# Around a Serine: Variants of a Minibinder on the Anti-Sigma F Factor Antagonist

The residue to keep in mind is a serine. It sits at the start of a helix, just after an aspartate, and in the well-studied form of this protein it is the site of regulatory phosphorylation. The target was the anti-sigma F factor antagonist from Eubacteriales, and the sequence shown may be one domain of it.

Target sequence: MQTYLDFQMKDDVLIVNIVGDLDHHQATQAREEIDRTIEAFKSKNLILDFSKVEFMDSSGIGVVMGRYNKVKEKGGEILIIGCSKYVKLILEMAGIFTIIRYCESLNEALEKFQAMEEQREVSGNDK

The binder was a 64-residue minibinder that met the target mainly through two helices.

Starting binder sequence: MSEPTEEEREELREIRRLLRELIIIAGDEYIEYKENNKDPAYARELITIFRNLLKLYEAVSAMQ

Predicted structure:
Amino acid sequence: MQTYLDFQMKDDVLIVNIVGDLDHHQATQAREEIDRTIEAFKSKNLILDFSKVEFMDSSGIGVVMGRYNKVKEKGGEILIIGCSKYVKLILEMAGIFTIIRYCESLNEALEKFQAMEEQREVSGNDK
Amino acid sequence: MSEPTEEEREELREIRRLLRELIIIAGDEYIEYKENNKDPAYARELITIFRNLLKLYEAVSAMQ
């Protein structure tokens, strides 16, 4: 079970590519690595990319929930992309999509962050 | 208190692998029945089995 994380920054959004299973064995390390990377880049906004996740359990739900809470404490936003039907089932059962928006692709998610920033700029320009 | 032997650890890994496969099968079948509005009683049984298999997977994972 070789699970690892890849990170990239784009337009002030930290993108976390999760590769492999996200279960009991991997959850603590994933949590710690994501948190260190958020701090290192000072990012407020997060995308969790599940496109290479085949399996997850309740420990994986904990990783998602913890990142939601951390991002919200910083005033940022979190989106989820790339889920298989199975991963969607797990996240849906946990109620994740009631608090975290899902996008089918990275480009869609980045467009949503762009739209949020444009709306803030329009509001800030009003007298 | 006693640690599992290497043979016991290998057996636990095989059990986890099989549970992983069963969980995915149960989840996929549940999704099929749910999305097609088939037999809601069976779908409820499938999601119960799915949850119980996940609990067992997590329990086996903790034995290592």

The structures and the binding outcomes in this talk all came from computation; nobody has measured them.

The serine is target Ser58, and its neighbour is target Asp57. Around them lay acidic residues (Asp21, Asp23, Glu54), an exposed Phe55, and a greasier stretch formed by Tyr86, Leu89, Ile90 and Met93, with Lys85 beside it. In the starting model, binder Arg20 on helix 1 paired with target Asp21 and Glu54, and binder Glu35 paired with target Lys85. On helix 2, binder Phe50 lay across the greasy stretch, binder Tyr57 reached target Asp23 and Phe55, and binder Glu58 hydrogen-bonded to target Ser58.

## p.Ala62Arg

This substitution sat near the end of helix 2. The variant was predicted to improve binding, and it became the best design so far. Ala62 had made only slight contact with target His24. The longer, positively charged Arg62 made no lasting contact with the target in the model, so the contacts do not explain the gain.

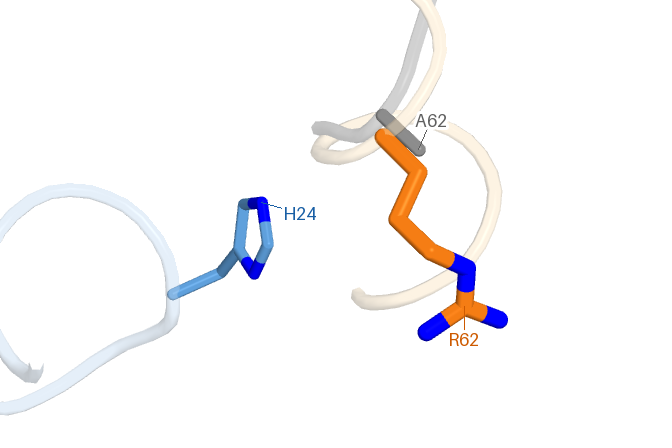
Close-up of p.Ala62Arg, with the old side chain in gray, the new one in orange and target His24 in blue. In every panel, a dashed line is a polar contact in that particular model; the description keeps to bonds found in a majority of the models.

## p.Ile23Thr

Position 23 lies on helix 1, facing target Phe55 and Tyr86. The predicted effect of threonine here was positive, and the variant was carried forward as the best design so far. Ile23 had rested against both aromatic residues, and the smaller Thr23 still did. On the other helix, binder Ser61 gained hydrogen bonds to target His25 through both its backbone and its side chain. Perhaps a small side chain with some polarity suited this spot better than a purely greasy one, though the model does not show how the change reached Ser61.

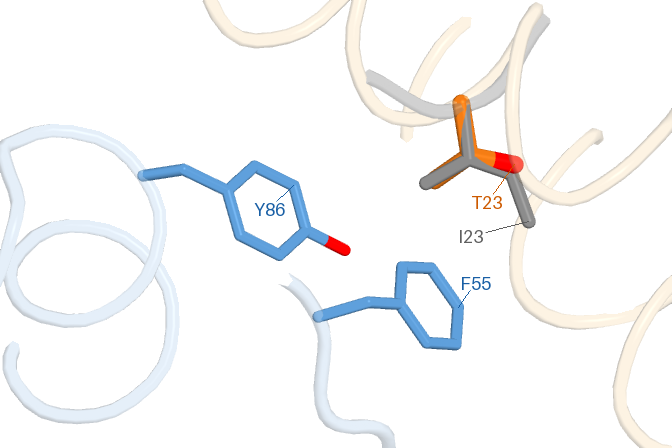
Close-up of p.Ile23Thr with target Phe55 and Tyr86.

## p.Arg20Phe with p.Ile24Ser

Both substitutions were on helix 1. Together they were predicted to destabilize the complex severely, and the best design so far stayed as it was. Arg20 had formed salt bridges with target Asp21 and Glu54 and lain against Phe55, while Ile24 had covered Phe55 and Tyr86. The variant could not be placed reliably on the target, so its new contacts cannot be read. Phenylalanine carries no charge to answer two acidic residues, which may have contributed, but the pair was never separated and the blame cannot be divided.

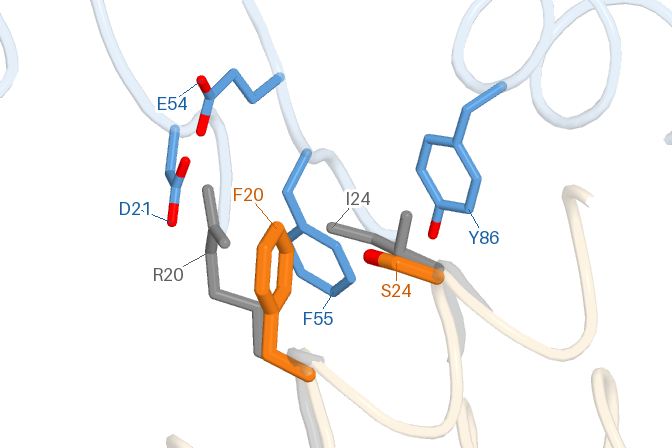
Close-up of p.Arg20Phe and p.Ile24Ser, the variant laid onto the earlier design's pose, with target Asp21, Glu54, Phe55 and Tyr86.

## p.Asp28Tyr with p.Tyr57Phe

One substitution fell on helix 1 and the other on helix 2. This variant outperformed the best design so far in silico and took its place. Asp28 had only grazed target Tyr86, whereas Tyr28 lay firmly against it. At position 57, losing the hydroxyl cost a hydrogen bond to target Asp23, yet Phe57 kept its contact with Asp23 and Phe55 and added Asp57. The side-chain hydrogen bond from binder Ser61 to target His25 also disappeared. The new aromatic contact at position 28 may have outweighed these losses, but the two substitutions arrived together and neither can claim the gain.

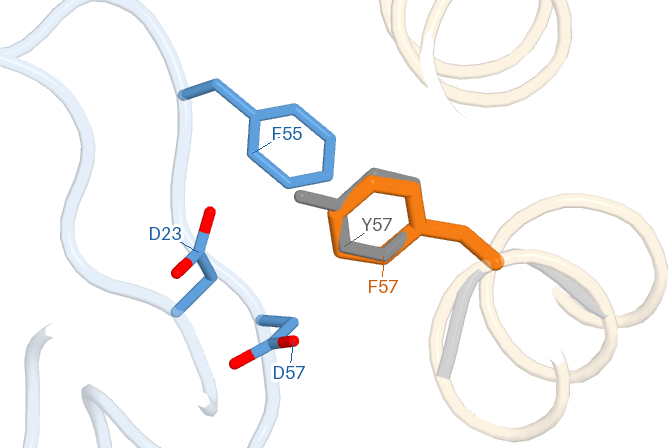
Close-up of p.Tyr57Phe with target Asp23, Phe55 and Asp57.

## p.Leu18Glu

Leu18 was on helix 1, away from the target. Swapping it for glutamate was predicted to leave binding about where it was, so the best design was kept. Neither side chain made steady contact with the target. Elsewhere, binder Arg16 and Gln64 gained hydrogen bonds to target His25, while binder Thr23 lost its contact with Tyr86. A position that does not touch the target would be expected to matter little to the interface, even when its charge changes.

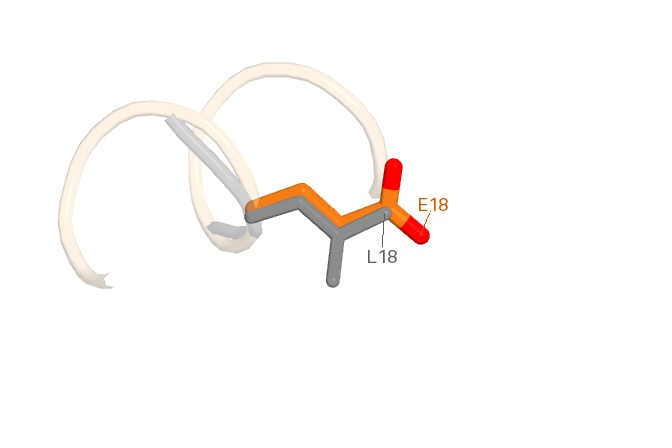
Close-up of p.Leu18Glu, where no target residue is close enough to be drawn.

## p.Ile24Leu

Here one greasy side chain on helix 1 replaced another of the same size. Predicted binding was essentially unchanged, and the best design so far remained in place. Ile24 had touched target Glu54 and Phe55; Leu24 touched Phe55 and Tyr86 instead. Binder Gln64 picked up contact with target His25, and binder Leu54 let go of Phe55. With size and greasiness preserved, a neutral result is unsurprising.

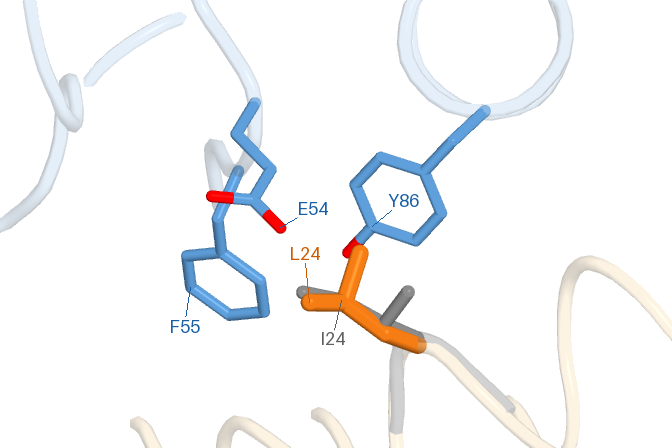
Close-up of p.Ile24Leu with target Glu54, Phe55 and Tyr86.

## p.Glu58Leu

This substitution brought a greasy side chain to the part of helix 2 that faces target Ser58. It was predicted to impair binding heavily, and the best design did not change. Glu58 had hydrogen-bonded to both the backbone and the side chain of target Ser58, despite lying close to the like-charged Asp57. Leu58 made only faint contact with His24, Asp57, Ser58 and Ser59. Leucine has no polar group with which to replace those hydrogen bonds, and their loss probably cost more than was gained by removing the charge clash with Asp57. Binder Thr23 also lost its contact with Tyr86.

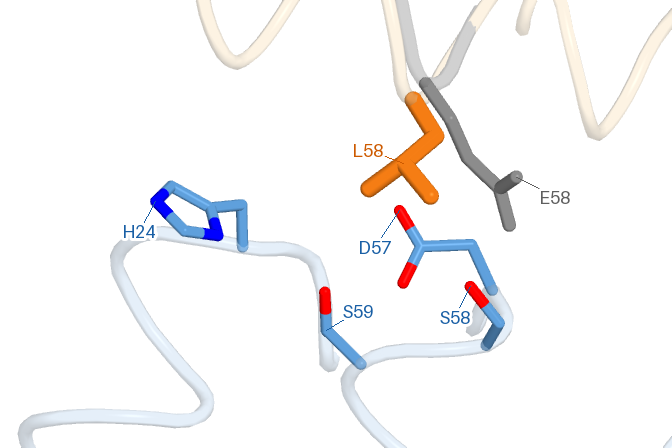
Close-up of p.Glu58Leu with target His24, Asp57, Ser58 and Ser59.

## p.Glu35Gln with p.Phe50Tyr

These substitutions sat on separate helices, at the end of the site where target Lys85 and the greasy stretch lie. The variant underperformed in silico by a clear margin, leaving the best design so far untouched. Glu35 had held a salt bridge with Lys85; neutral Gln35 only brushed it. Tyr50 gained a hydrogen bond to target Tyr86 and stayed against Leu89 and Met93, but lost Ile90. The missing charge pair is a plausible cause, though the pairing of substitutions leaves it unproven.

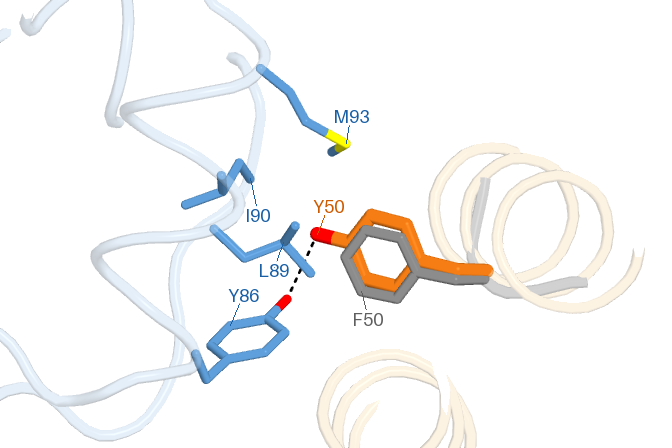
Close-up of p.Phe50Tyr with target Tyr86, Leu89, Ile90 and Met93.

## p.Tyr28Trp with p.Gln64Leu

A larger aromatic ring went onto helix 1, and a greasy side chain into the loop at the binder's end. The predicted effect was strongly negative, so the best design stood. Trp28 kept the contact with target Tyr86 and added Lys85. Leu64 touched target His25 as lightly as Gln64 had. Binder Thr23 lost its contact with Tyr86, but that had also happened in a variant predicted to be neutral. The contacts do not account for so large a drop.

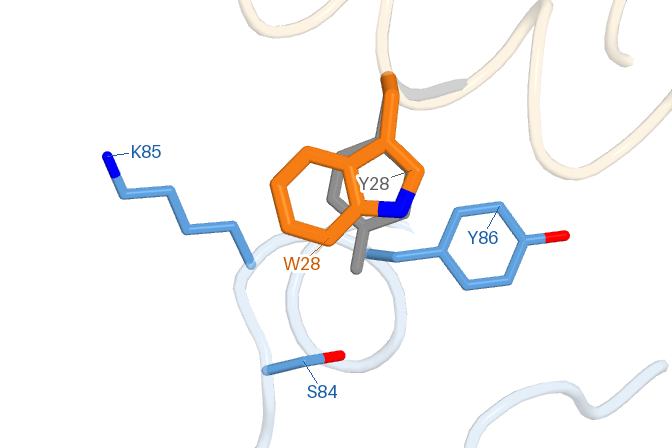
Close-up of p.Tyr28Trp with target Ser84, Lys85 and Tyr86.

## p.Ile31Leu with p.Glu58Tyr

This variant combined a conservative swap on helix 1 with an aromatic residue opposite target Ser58. It was predicted to impair binding, and the best design so far was retained. Leu31 touched the same residues as Ile31, target Lys85 and Leu89. Tyr58 lost the hydrogen bonds to target Ser58 and only skimmed that region. Several neighbours shifted: binder Leu54 moved from Phe55 to Ile90, Ser61 met His24, and Gln64 met His25. The lost hydrogen bonds are the likelier cause, since position 31 kept its contacts, but the substitutions were not tested apart.

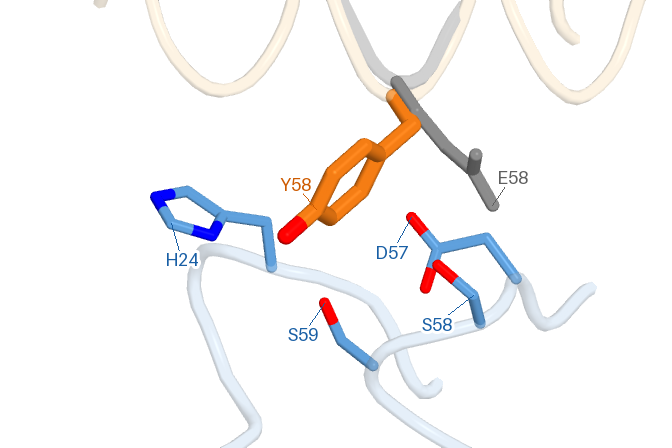
Close-up of p.Glu58Tyr with target His24, Asp57, Ser58 and Ser59.

## p.Glu58His

Histidine was tried alone at the same position on helix 2. Predicted binding was again worse, and the best design so far was not replaced. His58 stayed near target His24, Asp57, Ser58 and Ser59 without a firm hold on any of them, and the hydrogen bonds to Ser58 were gone. Binder Leu54 once more exchanged Phe55 for Ile90. A polar ring can form hydrogen bonds in principle, but in this model it did not restore the ones glutamate had made, which may be why it fell short.

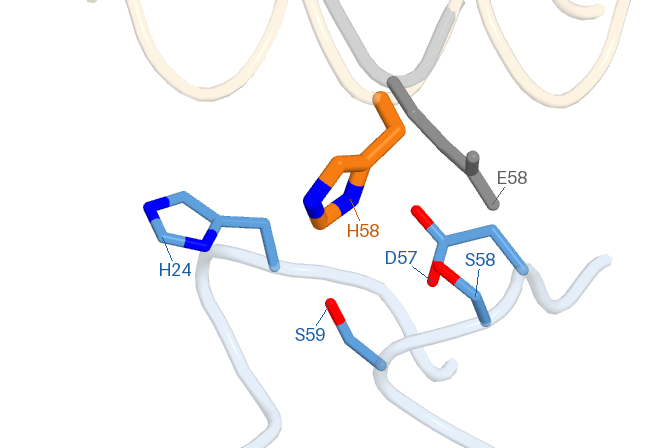
Close-up of p.Glu58His with target His24, Asp57, Ser58 and Ser59.

## p.Phe50Trp with p.Gln64His

The greasy stretch now met a larger aromatic ring, while the end loop received a histidine. The complex was predicted to be about as stable as before, and the best design held its place. Trp50 covered the same residues as Phe50, target Tyr86, Leu89, Ile90 and Met93, and added a hydrogen bond to Tyr86. His64 lost the faint contact with target His25, binder Thr23 lost Tyr86, and binder Arg51 lost Met93. Gains and losses may simply have balanced.

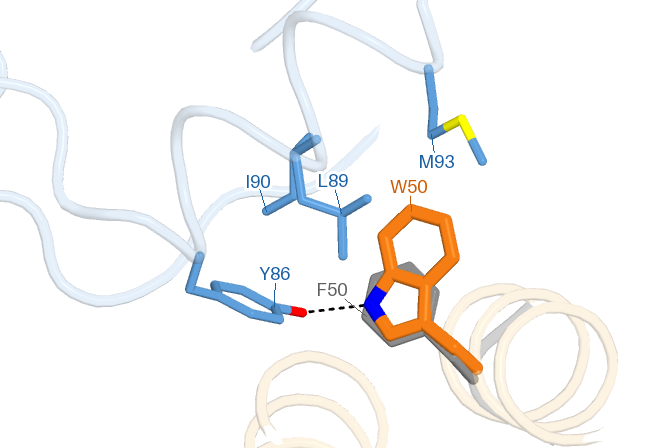
Close-up of p.Phe50Trp with target Tyr86, Leu89, Ile90 and Met93.

## p.Arg62Trp

Position 62 on helix 2 was revisited with a bulky aromatic residue. The change was predicted to make no real difference, so the best design carried on. By this stage Arg62 did rest against target His24 in the model, and Trp62 did the same. Two large side chains that reach the same residue could well be interchangeable here.

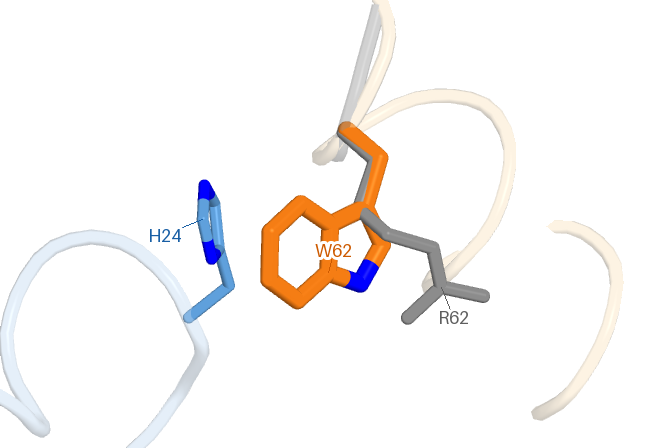
Close-up of p.Arg62Trp with target His24.

## p.Thr23Met with p.Phe57Asn

This variant put a longer, greasier side chain on helix 1 and a small polar one on helix 2. It was predicted to destabilize the complex badly, and the best design so far was unaffected. Met23 left target Phe55 for Ile90 while keeping Tyr86. Asn57 kept Phe55 but lost Asp23 and Asp57. Binder Arg20 lost its salt bridge with Glu54 and its contact with Asp21, and binder Leu54 lost Phe55. Asparagine offers far less surface than a phenyl ring, which may have loosened this corner, but the two changes cannot be told apart.

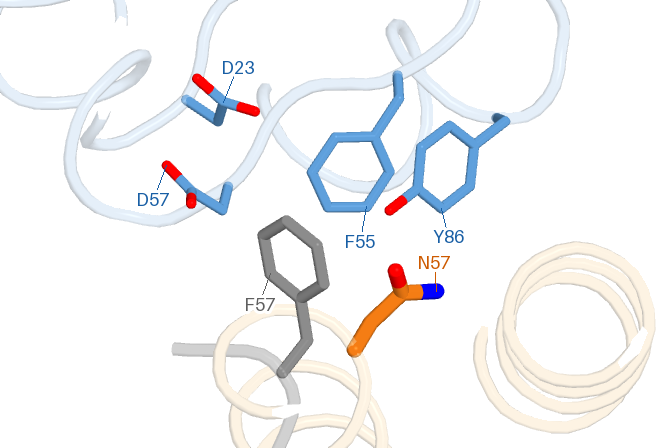
Close-up of p.Phe57Asn with target Asp23, Phe55, Asp57 and Tyr86.

## p.Glu35Gln with p.Arg51Ala

Both substitutions removed a charge, one on each helix. The variant was predicted to bind far less well, and the best design remained. Glu35 had paired with target Lys85, and Arg51 had lain along Met93. The model gave no dependable placement for the variant, so its contacts cannot be interpreted. Losing the charge pair with Lys85 may have hurt, with the loss of Arg51 as an unseparated partner.

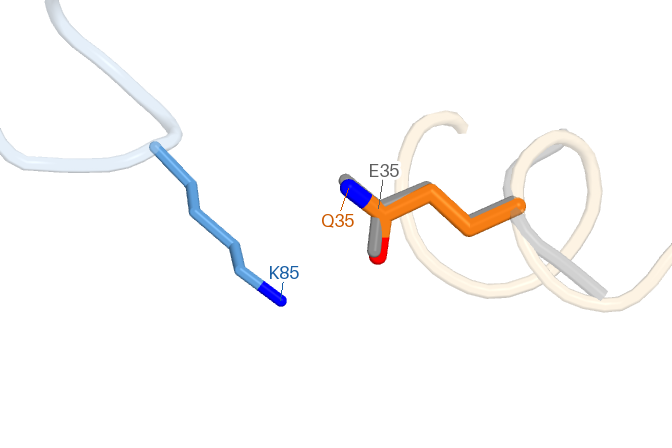
Close-up of p.Glu35Gln, the variant laid onto the earlier design's pose, with target Lys85.

## p.Phe57Met

Position 57 on helix 2 was tested alone, with a flexible greasy side chain in place of the ring. This was predicted to impair binding severely, and the best design so far kept its standing. Phe57 had touched target Asp23, Phe55 and Asp57. Met57 touched Phe55 and Tyr86, giving up both aspartates, and binder Arg20 lost its contact with Asp21. Methionine is greasy but not aromatic, so greasiness alone was apparently not enough here.

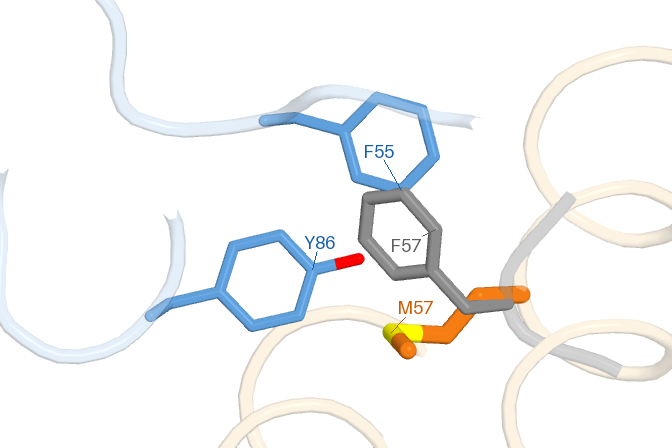
Close-up of p.Phe57Met, the old binder laid onto the new pose, with target Phe55 and Tyr86.

## p.Ile15Leu, p.Ile24Leu, p.Ile47Phe and p.Gln64Thr

These substitutions were spread over both helices and the end loop. Together they were predicted to improve binding, and the variant became the best design so far. Position 15 made no steady contact before or after. Leu24 again moved from target Glu54 towards Tyr86 while keeping Phe55. Phe47 lay firmly on Met93, where Ile47 had only grazed it, and Thr64 gained a hydrogen bond to His25. Binder Arg51 lost Met93 and Leu54 lost Phe55. Since p.Ile24Leu had been neutral alone, the new contacts at 47 and 64 are reasonable candidates for the gain, but neither was isolated.

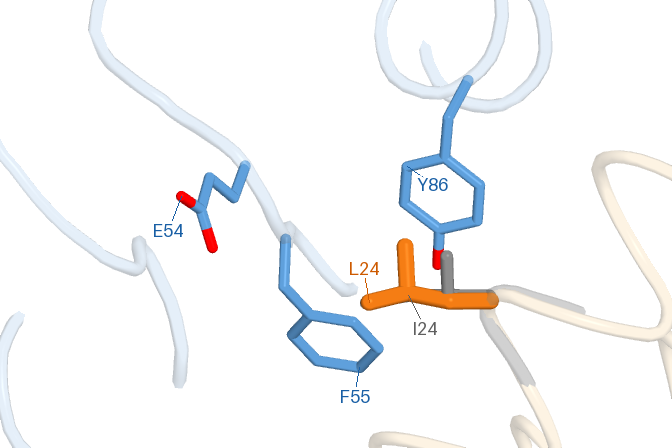
Close-up of p.Ile24Leu with target Glu54, Phe55 and Tyr86.

## p.Arg20Asn, p.Tyr30Trp, p.Phe50Leu and p.Phe57His

This variant altered several contact positions on both helices at once. It was predicted to destabilize the complex severely, and the best design was not displaced. The residues replaced had served target Asp21 and Glu54 (Arg20), Leu89 (Tyr30), the greasy stretch (Phe50), and Asp23, Phe55 and Asp57 (Phe57). No trustworthy pose emerged, so the new contacts are unknown. Losing the charge of Arg20 and the rings at 50 and 57 may all have weighed in, in unknown shares.

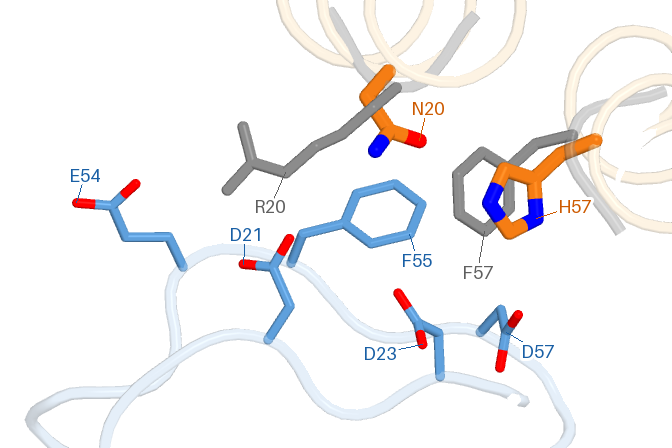
Close-up of p.Arg20Asn and p.Phe57His, the variant laid onto the earlier design's pose, with target Asp21, Asp23, Glu54, Phe55 and Asp57.

## The design that stood at the end

The overall best was the variant carrying p.Ile15Leu, p.Ile24Leu, p.Ile47Phe and p.Gln64Thr on top of the earlier accepted substitutions. It was predicted to bind far better than the starting design, with a confidently modelled interface.

Final binder sequence: MSEPTEEEREELRELRRLLRELTLIAGYEYIEYKENNKDPAYARELFTIFRNLLKLFEAVSRMT

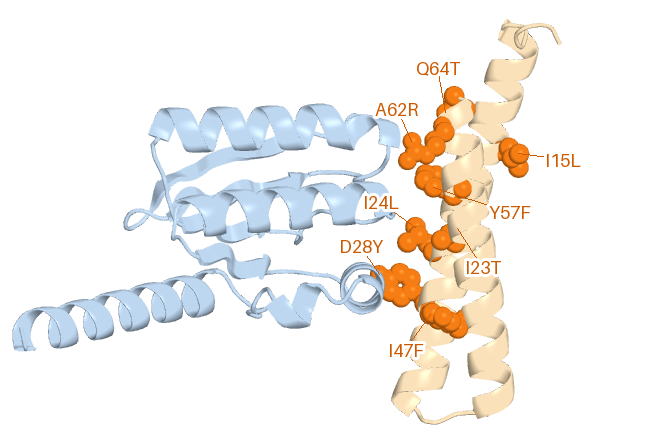
The whole final complex, with the target in pale blue, the binder in pale orange and the side chains that differ from the start as orange spheres.

## What this target wanted from a binder

The predictions favoured glutamate at binder position 58, where it hydrogen-bonded to target Ser58. Leucine and histidine were each worse alone, and tyrosine was worse in company. A nearby like charge, target Asp57, did not make glutamate a poor choice.

They favoured a phenyl-type ring at 57, against target Phe55 and the neighbouring aspartates. Methionine alone was far worse; asparagine and histidine appeared only in combinations that failed. At 50, a large aromatic residue suited the greasy stretch: phenylalanine served well, and tryptophan, tested alongside another change, was about equal.

Charge mattered at the edges, with less certainty. Arg20 faced target Asp21 and Glu54, and Glu35 faced Lys85. Every variant that neutralized either one was predicted to be worse, but always alongside other substitutions.

Position 23 favoured threonine over isoleucine, and position 24 accepted leucine or isoleucine. Tyr28, Phe47 and Thr64 each arrived in a successful combination and added contact with target Tyr86, Met93 and His25 respectively, so they are promising rather than proven. Arginine at 62 was favoured over alanine, with tryptophan about as good. Position 18, away from the target, tolerated a change of charge.

For a new binder, then, the predictions favour matching the acidic residues with a positive charge, Lys85 with a negative one, and Ser58 with a side chain that holds its hydrogen bonds, while laying aromatic rings over Phe55 and the greasy stretch. They advise against trading those charges, rings or hydrogen bonds for side chains that are merely greasy or merely small.